Engineer: The site on immunity protein 35 of a Saccharothrix polymorphic toxin system offers an exposed strand edge and hydrophobic side chains bordered by charges. How does a 63-residue minibinder satisfy all of these?

Target: MTATLADEVPEPGGSTSFAEAEFEALIQGILKEDPPRLFAIVEEYGEREDAHVGAWGLAFSDHAEVITTEGTLRVGTQSADSALRFFKAPNITPRVVWADGLDDTWSGVTR

Starting binder: SVPFPYEVRQFGDKVKVYLVYLESGKEKTKPLEFTEKEADEIFEHGSPKEVIISLARKNGLIN

Analyst: It begins by pairing its first strand with that edge. Every structure and outcome here is computed, so real binding may differ. Residues we mention above position 60 are the target's, and the rest are the binder's.

Engineer: Evaluate Val8→Ile/Glu44→Pro/Lys49→Met. Val8 pairs with the target's strand and touches Phe86, while the others only graze the target.

Analyst: A better binder, as predicted, and the new parent sequence. Ile8 keeps the backbone hydrogen bonds and adds Leu73 and Val75, while Met49 lies against Thr72 and Leu73. Fuller hydrophobic packing probably helps, though no replacement can take sole credit.

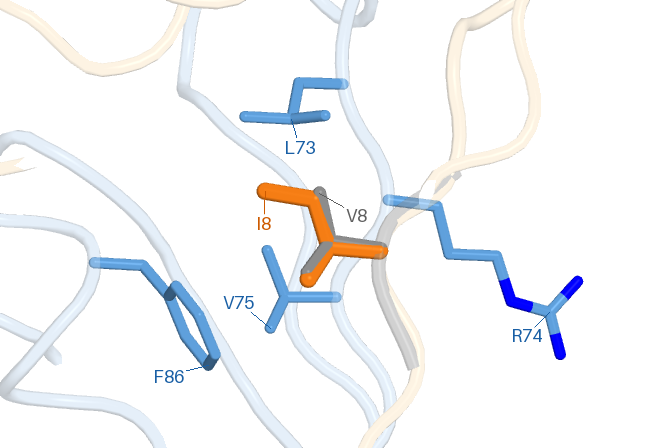
Val8→Ile beside target Leu73, Val75 and Phe86, with the old side chain gray, the new orange and the target blue. Throughout, dashed lines are the polar contacts of just the one model drawn; a bond that most other predictions lack is treated as absent in the text.

Engineer: Would Ile8→Leu/Phe43→Val hold more firmly? Both original residues touch Phe86.

Analyst: No, far less firmly in the prediction, which finds no reliable binding arrangement. Leucine lacks the beta branching that suits strands, and valine may leave a gap at 43.

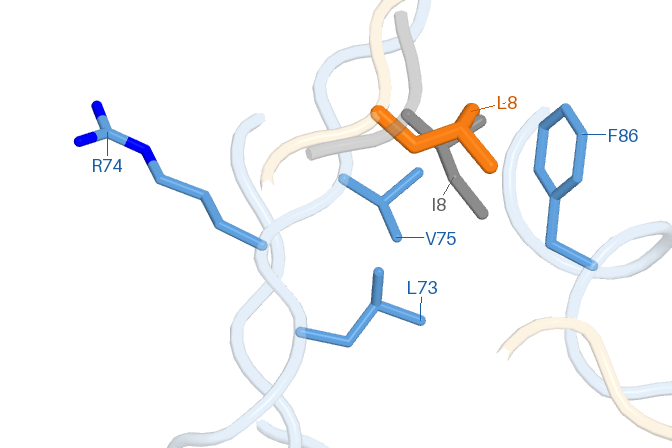
Ile8→Leu near target Leu73, Val75 and Phe86.

Engineer: Is Arg9→Phe/Phe43→Glu/Pro48→Thr affinity-enhancing or reducing? Arg9 forms a salt bridge with Glu65, Phe43 touches Phe86, and Pro48 meets Leu73 and Phe87.

Analyst: Expected to be strongly reducing. The binder shifts, the bridge disappears, and Glu43 finds no stable partner. Thr48 reaches Phe86, apparently too little compensation.

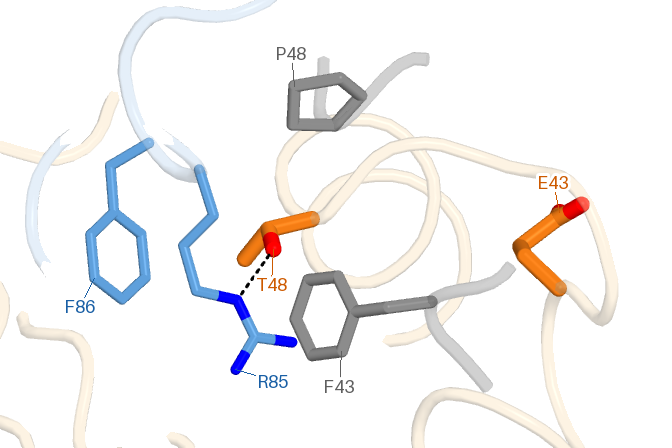
Pro48→Thr/Phe43→Glu near target Arg85 and Phe86, with the old binder overlaid on the new pose.

Engineer: Is Tyr6→Leu/Glu36→Asp/Asp40→Ser stronger or weaker? Tyr6 bonds to Arg74's backbone, and both acids pair with Arg85.

Analyst: Predicted weaker. Leu6 and Asp36 preserve their interactions, but Ser40 offers Arg85 only a hydrogen bond. Losing that charge pair may matter, as may reduced packing at 48 and 49.

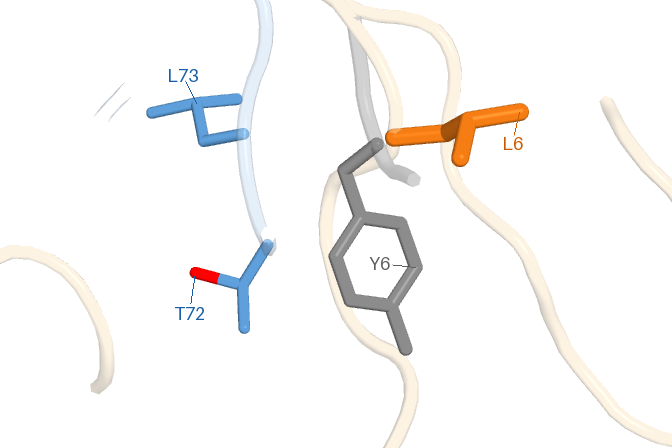
Tyr6→Leu near target Thr72 and Leu73.

Engineer: Evaluate Ile8→Glu/Phe11→Lys. Ile8 sits in the hydrophobic patch, and Phe11 covers His63 and Gly76 through Gln78.

Analyst: A much worse binder by prediction, with no dependable placement. Burying a carboxylate among hydrophobic groups would be costly.

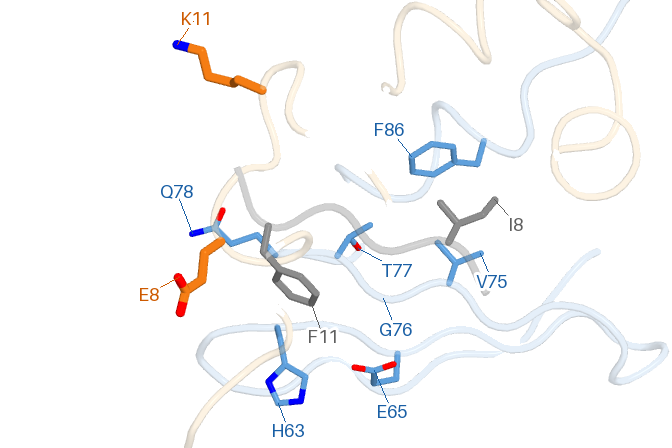
Ile8→Glu/Phe11→Lys overlaid on the earlier pose, near target His63, Val75, Gln78 and Phe86.

Engineer: Would Pro3→Asn/Gly46→Lys/Met49→Asp tighten the grip? Pro3 skims Gly71, Gly46 skims Lys88 through Pro90, and Met49 touches Thr72 and Leu73.

Analyst: No, the predicted grip is looser. Asp49 hydrogen-bonds to Thr68 and Thr72, but leaves Leu73 and approaches Glu70, where repulsion may offset those bonds.

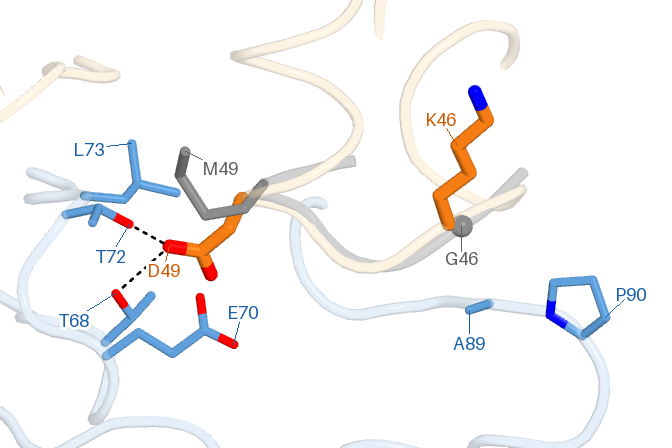
Met49→Asp/Gly46→Lys near target Thr68, Glu70, Thr72 and Pro90.

Engineer: Does Arg9→Gln/Glu36→Gln/Met49→Gln enhance or reduce affinity? The originals engage Glu65, Arg85 and the Thr72–Leu73 pair, respectively.

Analyst: We expect a reduction. Gln49 hydrogen-bonds to Thr68, which seems a poor return for two salt bridges and the methionine's packing.

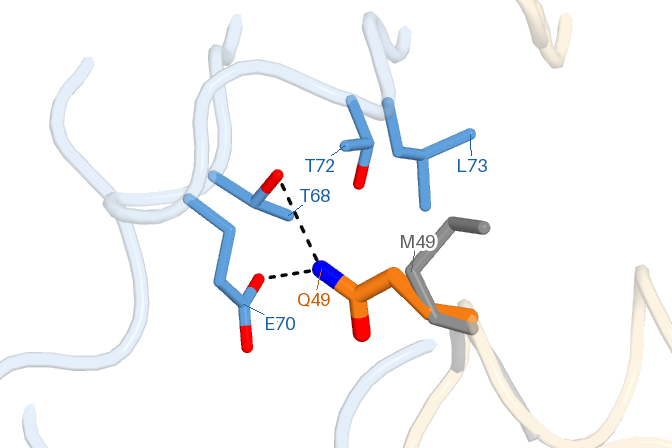
Met49→Gln near target Thr68, Thr72 and Leu73.

Engineer: Is Glu36→Lys/Gly46→Lys stronger or weaker? Glu36 pairs with Arg85, and Gly46 hardly contacts the target.

Analyst: Predicted far weaker. Lys36 puts positive charge beside Arg85, probably turning attraction into repulsion. Lys46 remains peripheral.

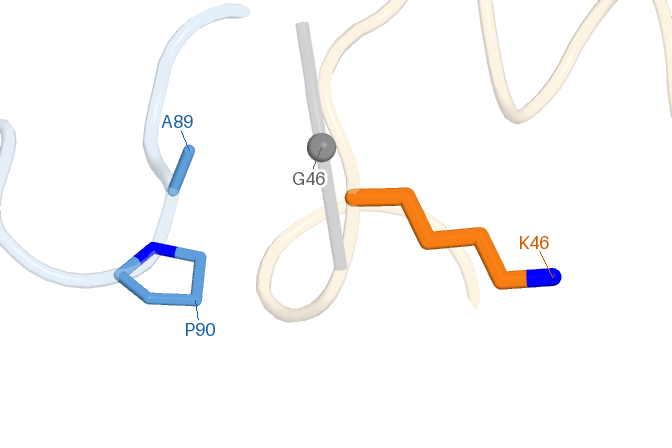
Gly46→Lys near target Ala89 and Pro90.

Engineer: Evaluate Glu36→Leu/Pro48→Tyr. Glu36 has that salt bridge, and Pro48 rests on Leu73 and Phe87.

Analyst: A better predicted binder, which becomes the parent sequence. Leu36 lies against Arg85, whose hydrocarbon stem can accept nonpolar partners. Tyr48 touches Arg85 and Phe86 and makes a backbone hydrogen bond with Lys88. Together these seem to outweigh the lost bridge and some of Phe11's packing.

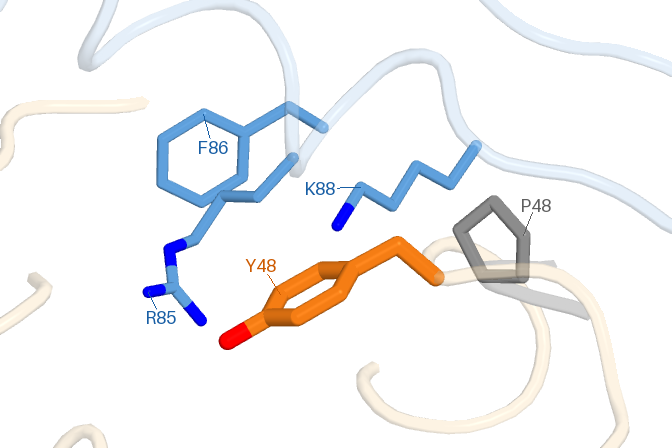
Pro48→Tyr near target Arg85, Phe86 and Lys88, with the old binder overlaid on the new pose.

Engineer: Would Ile8→Ala/Leu36→Gln/Tyr48→Val bind more firmly? The originals cover the hydrophobic patch and Arg85.

Analyst: No, the modelled hold is far poorer, with no trustworthy arrangement. Smaller or more polar side chains presumably remove too much packing.

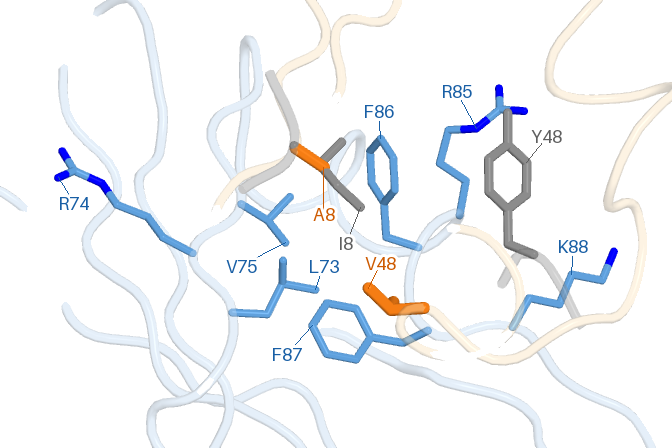
Ile8→Ala/Tyr48→Val near target Leu73, Val75, Arg85 and Phe86.

Engineer: Is Gln10→Ser/Tyr48→Leu enhancing or reducing? Gln10 bonds to Gly76's backbone, and both touch Phe86.

Analyst: Expected to be reducing. Ser10 keeps its contacts, but Leu48 retains only Phe86. Losing Arg85 and the Lys88 bond is a plausible cause.

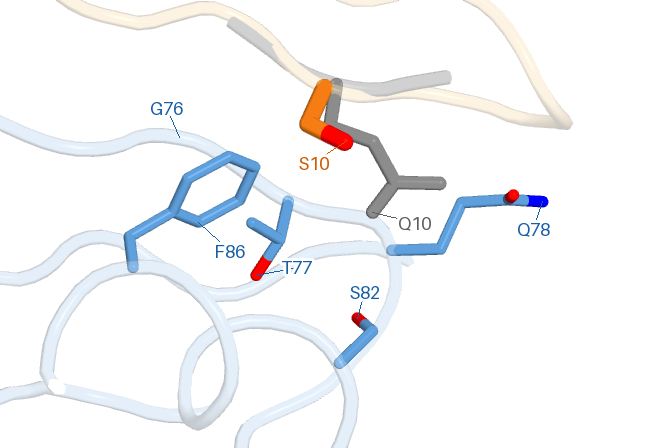
Gln10→Ser near target Gly76, Ser82 and Phe86.

Engineer: How does Phe11→Leu/Val15→Ile/Leu36→Gly compare in strength? The originals touch Gln78, Phe86 and Arg85, respectively.

Analyst: Predicted much weaker. Leu11 and Ile15 keep their partners, whereas Gly36 scarcely reaches Arg85. Glycine may also destabilize the binder's helix.

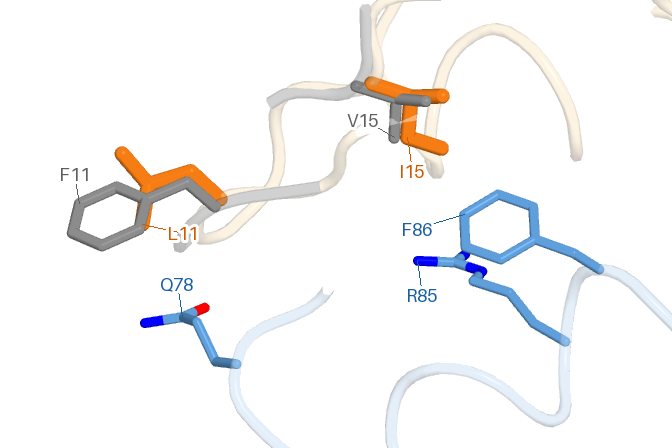
Val15→Ile/Phe11→Leu near target Gln78, Arg85 and Phe86.

Engineer: Evaluate Tyr6→Phe/Gln10→Leu. Both pair with the target's strand, and Gln10 also meets Phe86.

Analyst: A worse predicted binder. Pairing persists and Leu10 adds Thr77, but Tyr48 loses its Lys88 bond, perhaps through a subtle repositioning.

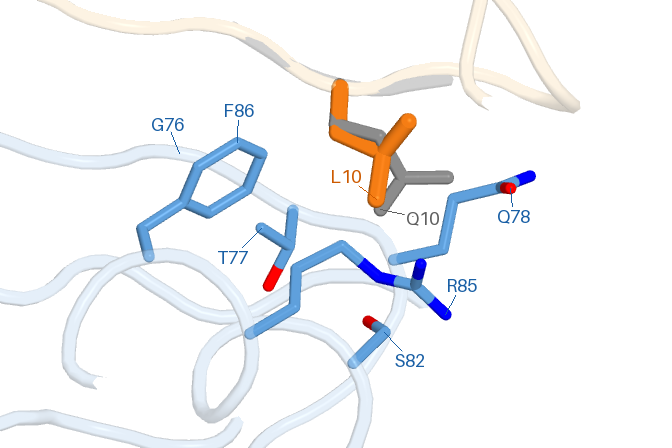
Gln10→Leu near target Gly76, Thr77 and Phe86.

Engineer: Would Phe4→Leu/Pro5→Asn hold tighter? Phe4 has no persistent target contact, and Pro5 brushes Thr72 and Leu73.

Analyst: No, a looser hold is expected. Asn5 settles against Thr72, and Tyr6 gains a backbone bond there, but the Tyr48–Lys88 bond goes. That trade may be unfavorable.

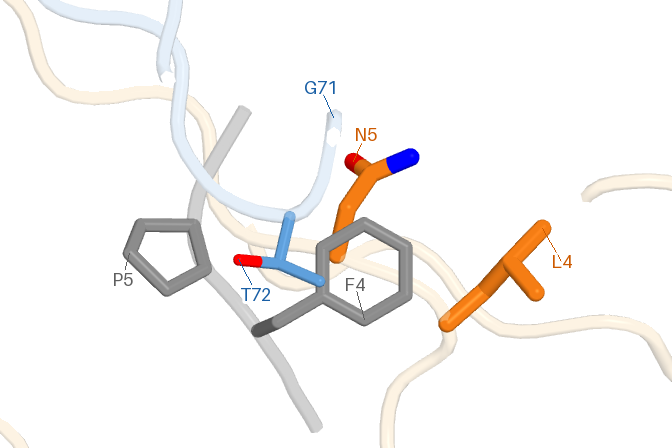
Pro5→Asn/Phe4→Leu near target Gly71 and Thr72, with the old binder overlaid on the new pose.

Engineer: Does Pro5→Ala/Glu7→Gln/Ile8→Phe enhance or reduce affinity? Pro5 and Glu7 graze the target, while Ile8 meets Leu73, Val75 and Phe86.

Analyst: A large reduction is expected, and the binder's placement is uncertain. Phenylalanine may be too bulky for position 8.

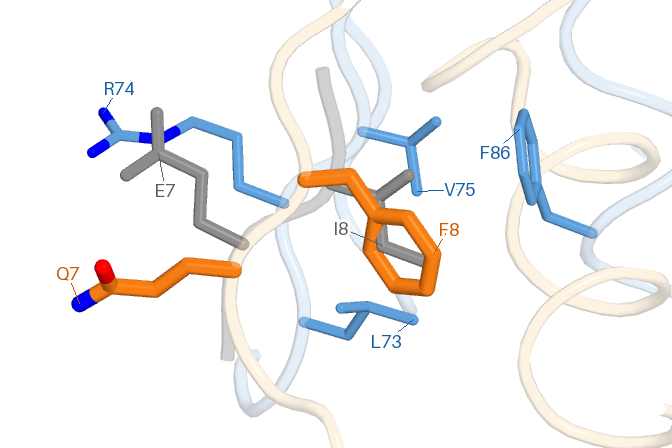
Ile8→Phe/Glu7→Gln overlaid on the earlier pose, near target Leu73, Arg74, Val75 and Phe86.

Engineer: Is Val20→Ile/Gly46→Gln stronger or weaker? Val20 has no lasting target contact, and Gly46 just reaches Pro90.

Analyst: Neither, it is predicted about on par, and the parent sequence stays. Both positions remain largely outside the interface, which probably explains the tolerance.

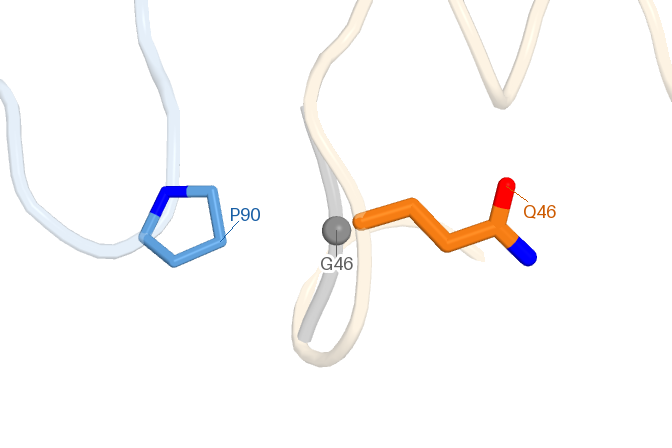
Gly46→Gln near target Pro90.

Engineer: Evaluate Pro5→Asn/Gly46→Gln. Both originals touch the target only lightly.

Analyst: A worse binder in the prediction. Again contacts form at Thr72 while the Lys88 bond disappears. Since Gln46 appears tolerated in the previous design, Asn5 is the likelier cause.

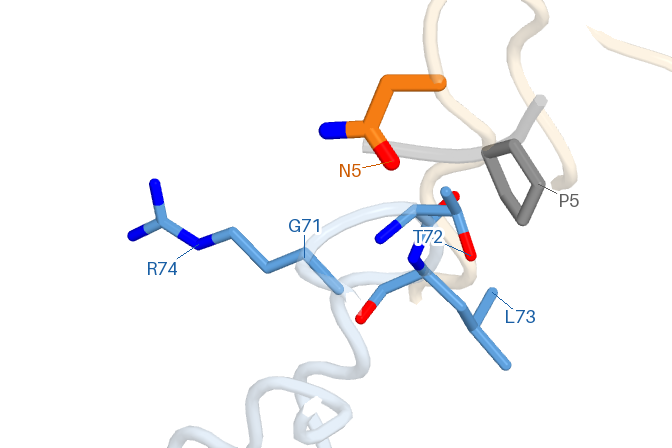
Pro5→Asn near target Thr72 and Leu73, with the old binder overlaid on the new pose.

Engineer: Would Pro5→Asn/Phe11→Lys grip more firmly? Pro5 skims Thr72 and Leu73, and Phe11 rests on Gln78.

Analyst: No, less firmly as modelled. Lys11 still meets Gln78, and the exchange of Lys88 for Thr72 recurs. Proline's rigidity may help position the binder.

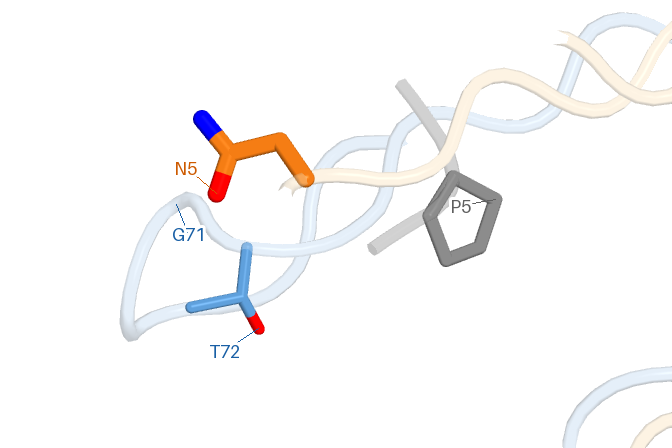
Pro5→Asn near target Gly71 and Thr72, with the old binder overlaid on the new pose.

Engineer: Is Tyr6→Gln/Glu7→Trp/Gln10→Tyr enhancing or reducing? Tyr6 and Gln10 pair with the target's strand, Gln10 touches Phe86, and Glu7 grazes Leu73 and Arg74.

Analyst: Expected to be strongly reducing. Trp7 lies on Arg74, and Tyr10 adds Thr77 and Ser82, but the Arg9–Glu65 bridge breaks. That may contribute, although the contacts do not fully explain the drop.

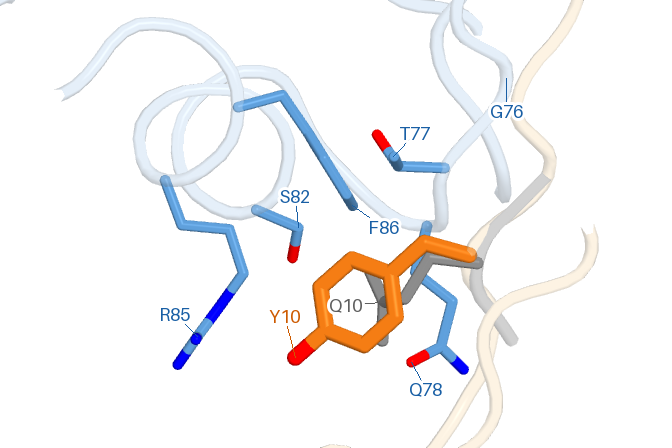
Gln10→Tyr near target Thr77, Ser82 and Phe86.

Engineer: Which design is best overall?

Analyst: The one carrying Val8→Ile/Glu36→Leu/Glu44→Pro/Pro48→Tyr/Lys49→Met. It is predicted to bind far better than the start, with a confidently modelled interface.

Final binder: SVPFPYEIRQFGDKVKVYLVYLESGKEKTKPLEFTLKEADEIFPHGSYMEVIISLARKNGLIN

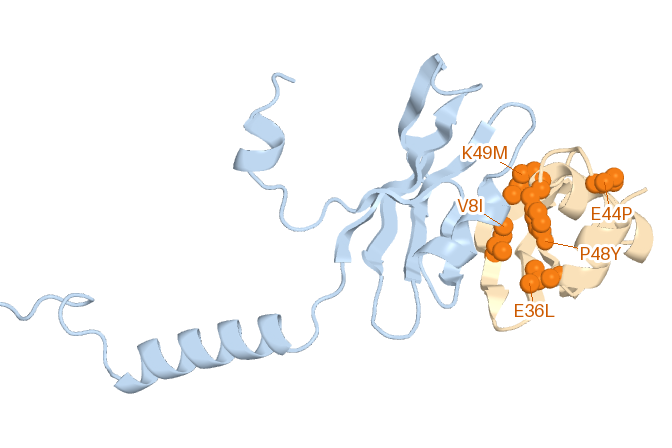
The final complex, with the target pale blue, the binder pale orange and side chains differing from the start as orange spheres.

Engineer: What does this target want from a binder?

Analyst: The predictions favor backbone pairing from binder positions 6, 8 and 10 to target Arg74 and Gly76, with a beta-branched hydrophobic residue at 8, preferably isoleucine, against Leu73, Val75 and Phe86. They favor Gln10, Val15 and aromatic Tyr48 around Phe86, with Tyr48's backbone bonded to Lys88. Target Arg85 suits nonpolar Leu36 alongside acidic Asp40, and target Glu65 suits basic Arg9.

They disfavor leucine, alanine, glutamate or phenylalanine at 8, lysine or glycine at 36, asparagine at 5, and giving up salt bridges without compensating packing. Because replacements come in groups, these individual preferences remain inferences.